# Mutating a minibinder against a TSR2 homolog

The target is the pre-rRNA-processing protein TSR2 homolog from Strongyloidea.

Target sequence: MASETVYPQEWKQVVDRVIVSWSGYQLGVDFSSGGPETLAKDEWFKEVVAEYIFTARGLKAEDLEDWLNNVLYTEFNLILEDDSVYPTAVFFLEALGYV

Starting binder: LLNELIKLVFQTFKEAREQLEEKGISDEEGIKEYLKDYVEDFLEIVDKAGLDEDEKEMVIINIRNKVKFVIKILKASQ

A model of the two together, with the target as the first chain:
């Protein structure tokens, strides 16, 4: 249990709120696009997004967009064609600057 | 280069998860043992890729999170 979170709980709360508000992603979860384990994947997604963005503080929005699309495609079988991934990546990076 | 390696992490561990599912391995120790060679091979790739230390850590974080993911998902599927 020596591995603790590397990010403050305030940051995790921001990440959770952004993901919960992300309508394209939430529709994918509602349709169980990740299969029977979609809810477990959703919990993991919130954790990994918080950890990765916090530790990788030099990311550009385009890099984070690519990373998010990789996660969504590989684990949720989800491709968001509503052009929401990039604005969401921008919002994460802007929000990180206030934590 | 960094994004390409992270994509490779995702692809590699998706394939490993599919193999574990096919083999019916869902206990944490069995999963870790199966993934051990994948992790070791990937760490060697990372070491040789010419990444700086921050970039190496970013790839390693993704590997660790994918191992946790595989364990979490396979245990949940039982």
């Amino acid at each position: 249990m020596a591995s603790e979170t590397v990010y403050p709980q305030e940051w995790k709360q921001v990440v959770d709120r952004v993901i919960v508000s992300w309508s394209g992603y939430q529709l994918g979860v509602d349709f169980s696009s990740g299969g029977p384990e979609t809810l477990a994947k959703d919990e993991w997604f919130k954790e990994v997004v918080a950890e990765y963005i916090f530790t990788a503080r030099g990311l550009k929005a385009e890099d984070l967009e690519d990373w998010l699309n990789n996660v969504l495609y590989t684990e949720f079988n989800l491709i968001l064609e509503d052009d929401s991934v990039y604005p969401t990546a921008v919002f994460f990076l802007e929000a990180l600057g206030y934590v | 280069l960094l994004n390409e390696l992270i994509k490779l992490v995702f692809q590699t561990f998706k394939e490993a998860r599919e193999q574990l599912e096919e083999k019916g391995i869902s206990d944490e120790e069995g999963i870790k043992e199966y993934l051990k060679d994948y992790v070791e091979d990937f760490l060697e790739i990372v070491d040789k890729a010419g990444l700086d230390e921050d970039e190496k850590e970013m790839v390693i974080i993704n590997i660790r999170n994918k191992v946790k993911f595989v364990i979490k998902i396979l245990k949940a599927s039982q």

Every structure and binding effect described here is predicted by computation, not measured.

## Variant 1: F69D

F69D brings a large predicted loss against the starting binder, our baseline until a variant improves on it. Binder F69, on helix 3, rests against target K41, W44 and E75. The variant cannot be placed reliably, probably because aspartate removes a broad nonpolar surface and brings negative charge near E75.

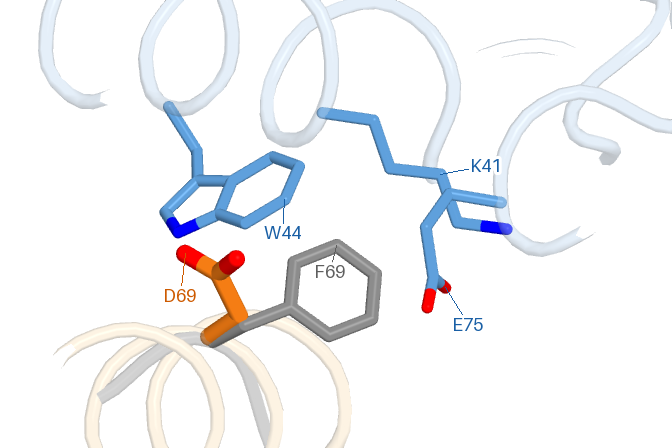
F69D overlaid on the baseline pose, with the old side chain gray, the new one orange, and target K41, W44 and E75 blue. Dashes in these pictures mark polar contacts in a single prediction; only those that persist from model to model count as bonds in the text.

## Variant 2: F10L and N62T

Together, F10L and N62T give a predicted loss. Binder F10, on helix 1, touches target N70, V71 and T74, while binder N62, on helix 3, hydrogen-bonds to target W67. Shorter side chains may fall short of these partners, but the pose is uncertain and either mutation could be responsible.

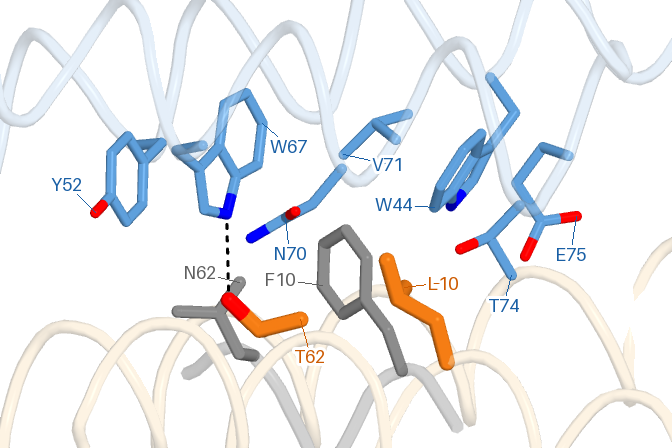
F10L and N62T with nearby target residues, including W67, N70, V71 and T74.

## Variant 3: I61V and S77E

Predicted binding is about unchanged with I61V and S77E. On helix 3, valine keeps the isoleucine's contact with target E51 and adds Y52 and T55. Binder S77 only grazes target E37, and glutamate puts a like charge beside it. Small effects may cancel, and neither mutation is kept.

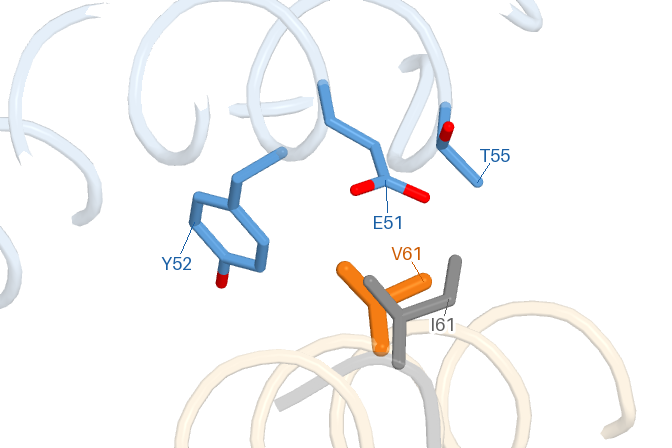
I61V beside target E51, Y52 and T55.

## Variant 4: N3A and F69Y

N3A with F69Y is predicted to be roughly neutral. Alanine gives up helix 1's hydrogen bond to target D63. Tyrosine preserves the ring's contacts with target K41, W44 and E75 and adds a hydrogen bond to E75. Position 69 apparently accepts either ring, but the baseline stays.

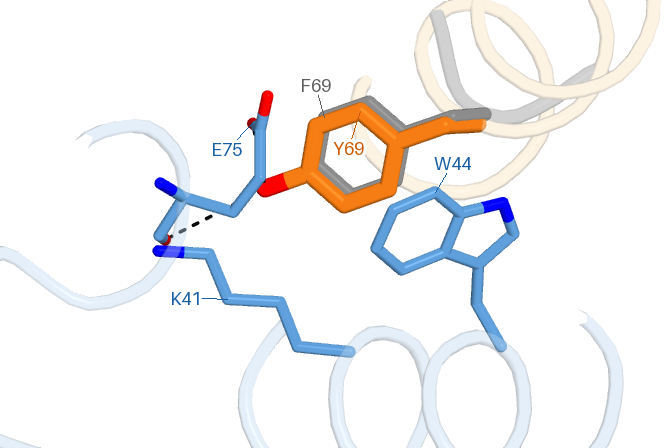
F69Y among target K41, W44 and E75.

## Variant 5: M58I and I73P

A predicted loss follows M58I and I73P. On helix 3, M58 lies against target Y52 and A56, and I73 against target E37, A40 and K41. No dependable pose emerges. Proline lacks the backbone NH that a helix needs, making it a likely culprit, though the branched isoleucine may also fit poorly.

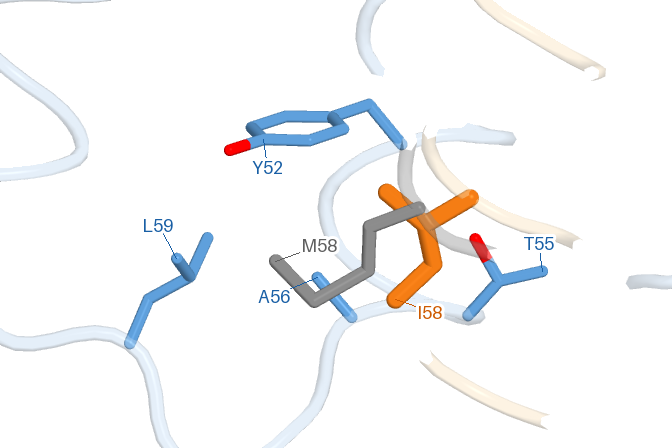
M58I near target Y52, T55, A56 and L59.

## Variant 6: I61P and N62S

I61P and N62S also produce a predicted loss. They replace the binder's contact with target E51 and its hydrogen-bonding partner for target W67, and the modelled arrangement becomes uncertain. Proline could distort helix 3 and serine may be too short to reach W67; the pair does not separate these explanations.

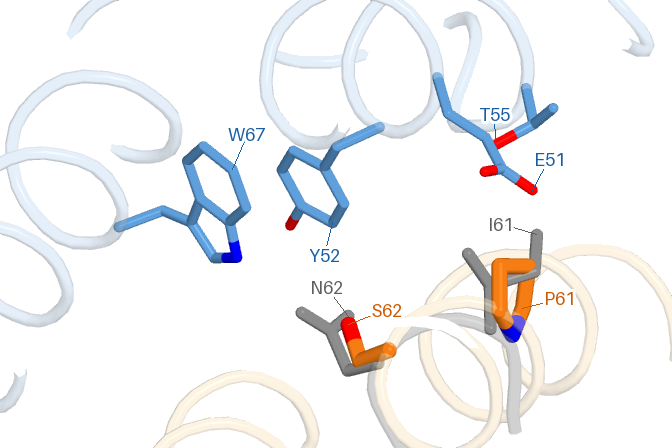
I61P and N62S facing target E51, Y52, T55 and W67.

## Variant 7: K72F and I73K

Combining K72F with I73K leads to a predicted loss. Binder K72, on helix 3, touches target A40 and forms a salt bridge with E43, which phenylalanine cannot do. Lysine at 73 would put positive charge near target K41. Either could hurt, but there is no trustworthy pose to inspect.

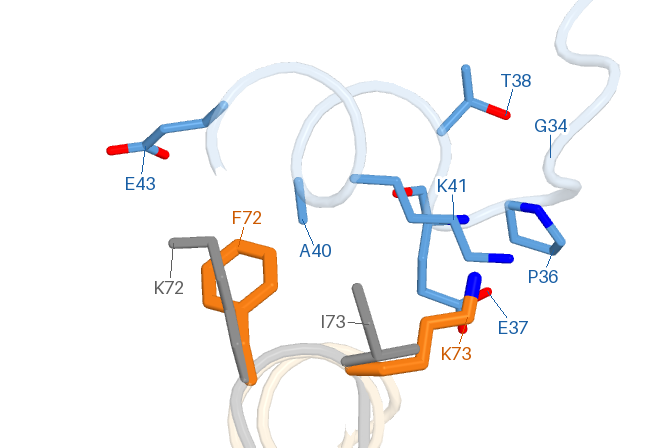
K72F and I73K overlaid on the baseline pose near target E37, A40, K41 and E43.

## Variant 8: F10M and S77Q

F10M and S77Q make little predicted difference. Methionine keeps contact with target N70 and V71 and trades T74 for W67, while glutamine hydrogen-bonds to target E37. A flexible nonpolar chain seems able to replace the ring in this setting. Neither mutation is carried forward.

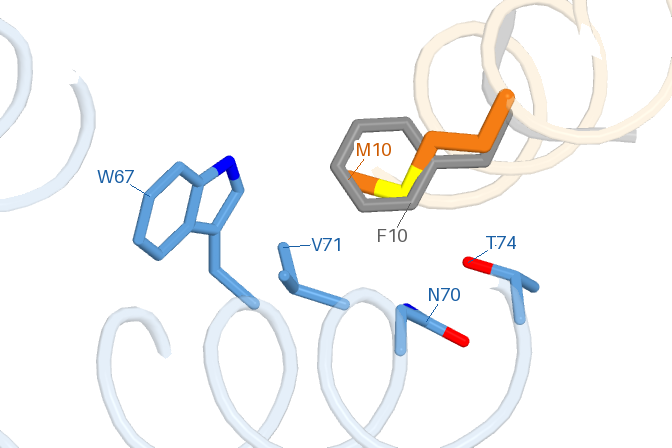
F10M beside target W67, N70, V71 and T74.

## Variant 9: F69Y and K72E

The result of F69Y with K72E is a predicted loss, and the binder's placement is unresolved. Since tyrosine is tolerated in variant 4, suspicion falls on K72E, which would turn the salt bridge with target E43 into a repulsion.

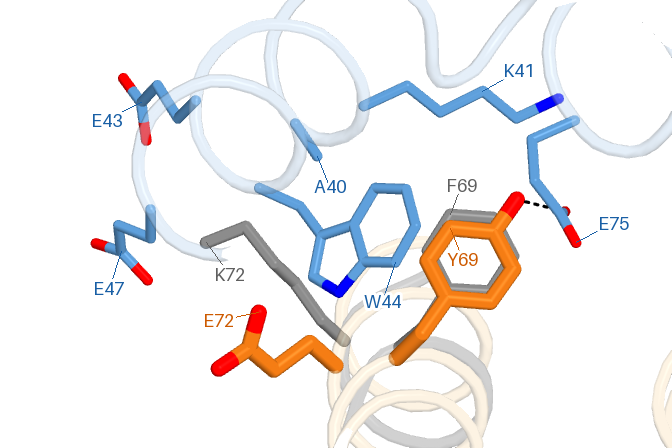
F69Y and K72E near target A40, K41, E43, W44, E47 and E75.

## Variant 10: M58K

M58K yields a predicted gain and becomes the baseline. Lysine keeps methionine's contacts with target Y52 and A56 and adds a hydrogen bond to the backbone of target R57, in a loop. It probably suits this spot because its hydrocarbon stem preserves the packing while its amino group reaches a polar partner.

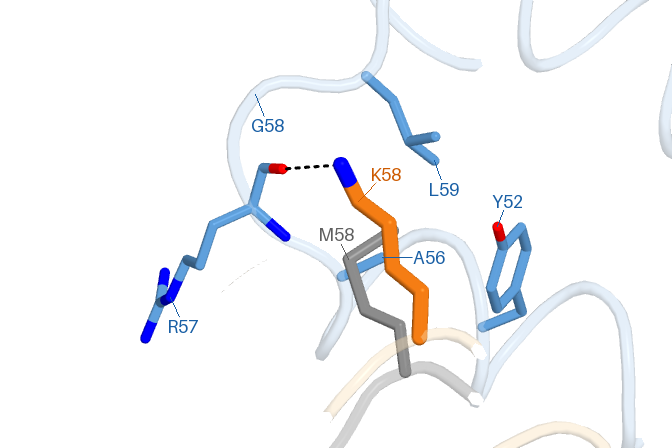
M58K beside target Y52 and loop residues A56 to L59.

## Variant 11: E57Q and N65F

E57Q and N65F deliver a large predicted gain, and both join the baseline. Binder position 57 has no persistent target contact before or after. In the middle of helix 3, N65 touches target V48 and makes a backbone hydrogen bond with W44. Phenylalanine retains both and also reaches target E51, Y52 and W67.

Filling this aromatic-rich surface is the likeliest explanation, although N65F is not tested alone. Elsewhere, binder F10 exchanges target N70 for W44 and E75, binder D54 meets target R57, and binder R17 loses its salt bridge with target E75.

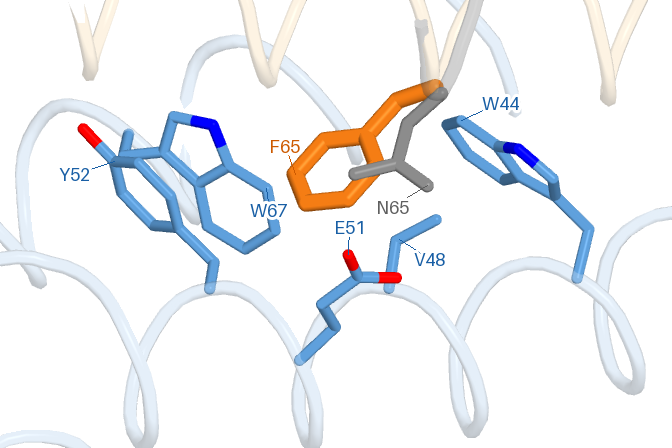
N65F among target W44, V48, E51, Y52 and W67.

## Variant 12: I6Y and S77Q

I6Y with S77Q causes a large predicted loss. On helix 1, I6 only brushes the target, whereas tyrosine hydrogen-bonds to target Y52 and touches W67. Position 77 still just grazes target E37. Meanwhile, binder F10 loses target W44 and E75 while regaining N70, and binder I73 loses target A40. The bulky tyrosine may displace more valuable contacts than it adds.

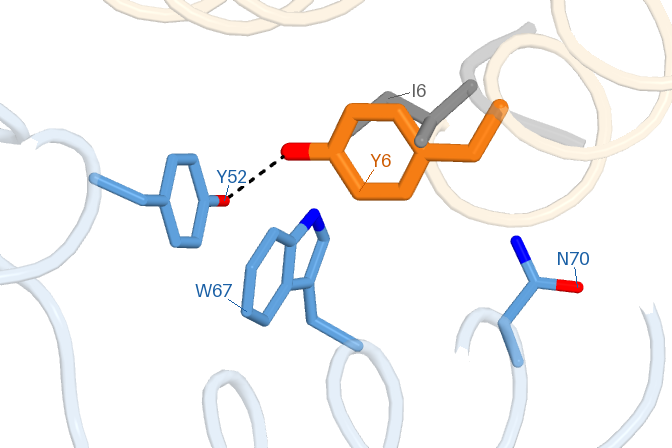
I6Y near target Y52, W67 and N70.

## Variant 13: K72Y

On its own, K72Y incurs a large predicted loss. The baseline lysine lies along target A40, E43 and W44 and forms a salt bridge with E43; tyrosine retains only A40. With variants 7 and 9, this suggests that the site needs a long, positively charged side chain.

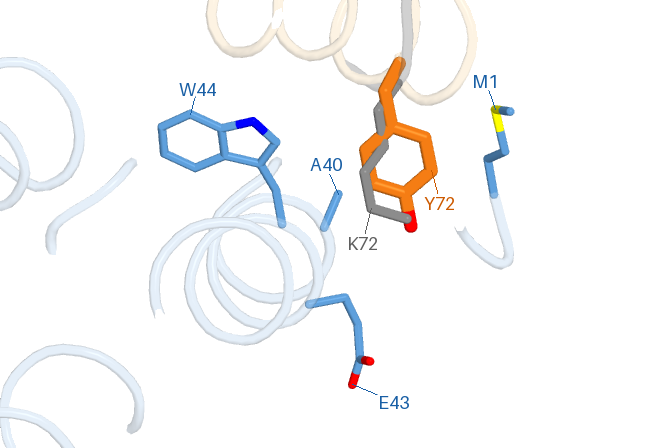
K72Y with target M1, A40, E43 and W44.

## Variant 14: V59A and R64K

A predicted gain comes with V59A and R64K, and both are kept. On helix 3, neither V59 nor its alanine replacement makes lasting target contact. Nor does R64, but lysine there forms a salt bridge with target E51. That bridge plausibly explains the gain, though an indirect contribution from V59A remains possible.

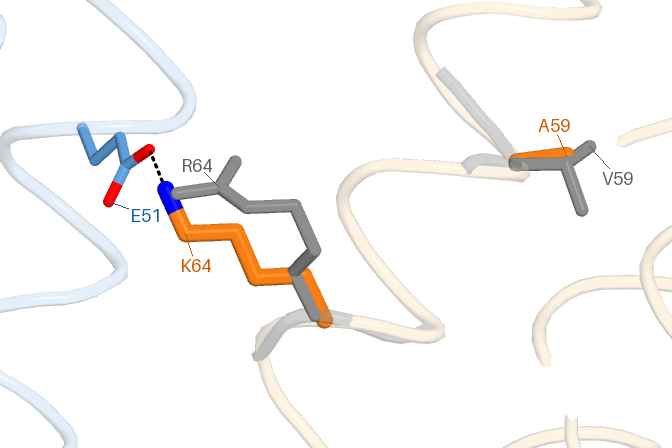
R64K and V59A, shown with target E51.

## Variant 15: Q19R and K66Q

Q19R and K66Q leave predicted binding much as it is. Position 19, on helix 1, engages the target with neither side chain. On helix 3, glutamine replaces K66's salt bridge to target E75 with a hydrogen bond, suggesting that a neutral donor suffices. The baseline stands.

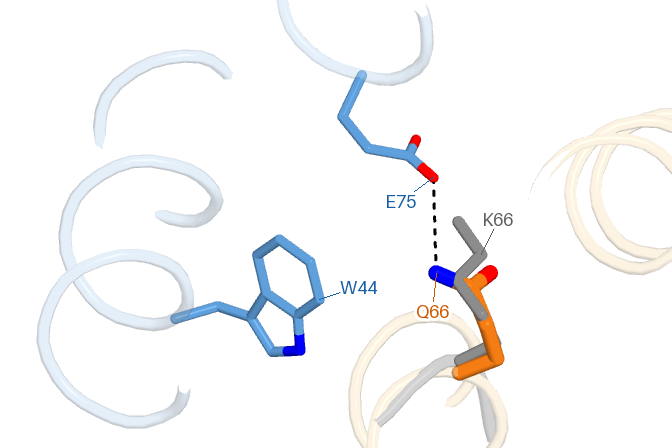
K66Q near target W44 and E75.

## Variant 16: F10M and F69L

F10M and F69L end in a large predicted loss. Of F10's target partners, W44, V71, T74 and E75, methionine keeps only T74. Leucine still touches target K41, W44 and E75, but binder I73 loses target A40 and K41, and new salt bridges to target E47 fail to compensate. F10M is tolerated in variant 8, so either the new baseline depends more on that ring, leucine fills position 69 poorly, or both.

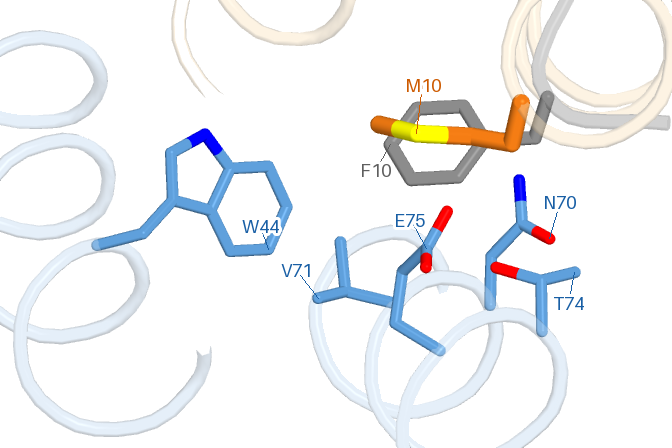
F10M with target W44, N70, V71, T74 and E75.

## The resulting design

Variant 14 is the best overall, carrying E57Q, M58K, V59A, R64K and N65F. It shows a large predicted gain over the start and has a confidently modelled interface.

Final binder: LLNELIKLVFQTFKEAREQLEEKGISDEEGIKEYLKDYVEDFLEIVDKAGLDEDEKQKAIINIKFKVKFVIKILKASQ

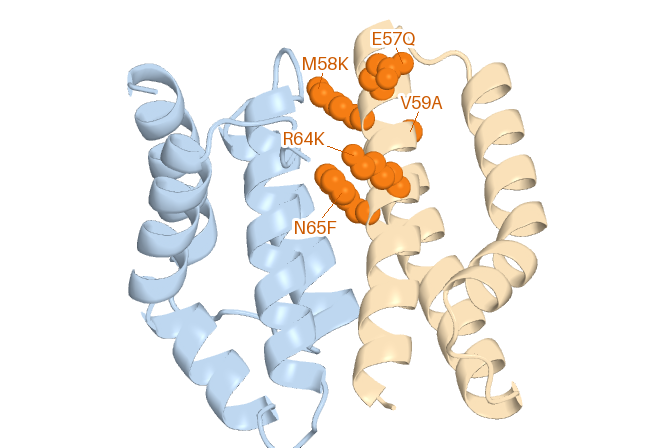
The final complex, with the target pale blue, the binder pale orange and mutated side chains as orange spheres.

## What this target wants

The predictions favor an interface carried by binder helix 3, supported by F10 on helix 1. At its center are aromatic rings: F65 against target V48, Y52 and W67, phenylalanine or tyrosine at 69 against target K41 and W44, and F10 against target W44, V71 and T74. Nonpolar side chains at binder positions 61 and 73 extend this packing.

Around that core, the models favor binder lysines at 58 for the target's R57 backbone, at 64 for target E51 and at 72 for target E43. Binder position 66 accepts lysine or glutamine opposite target E75. Binder N62 is worth keeping for its bond to target W67, although it is never changed alone.

The clearest things to avoid are aspartate at binder position 69 and tyrosine at 72. Paired mutations also caution against other replacements for K72, prolines in helix 3, extra bulk at position 6, and removing the rings at 10 and 69 together.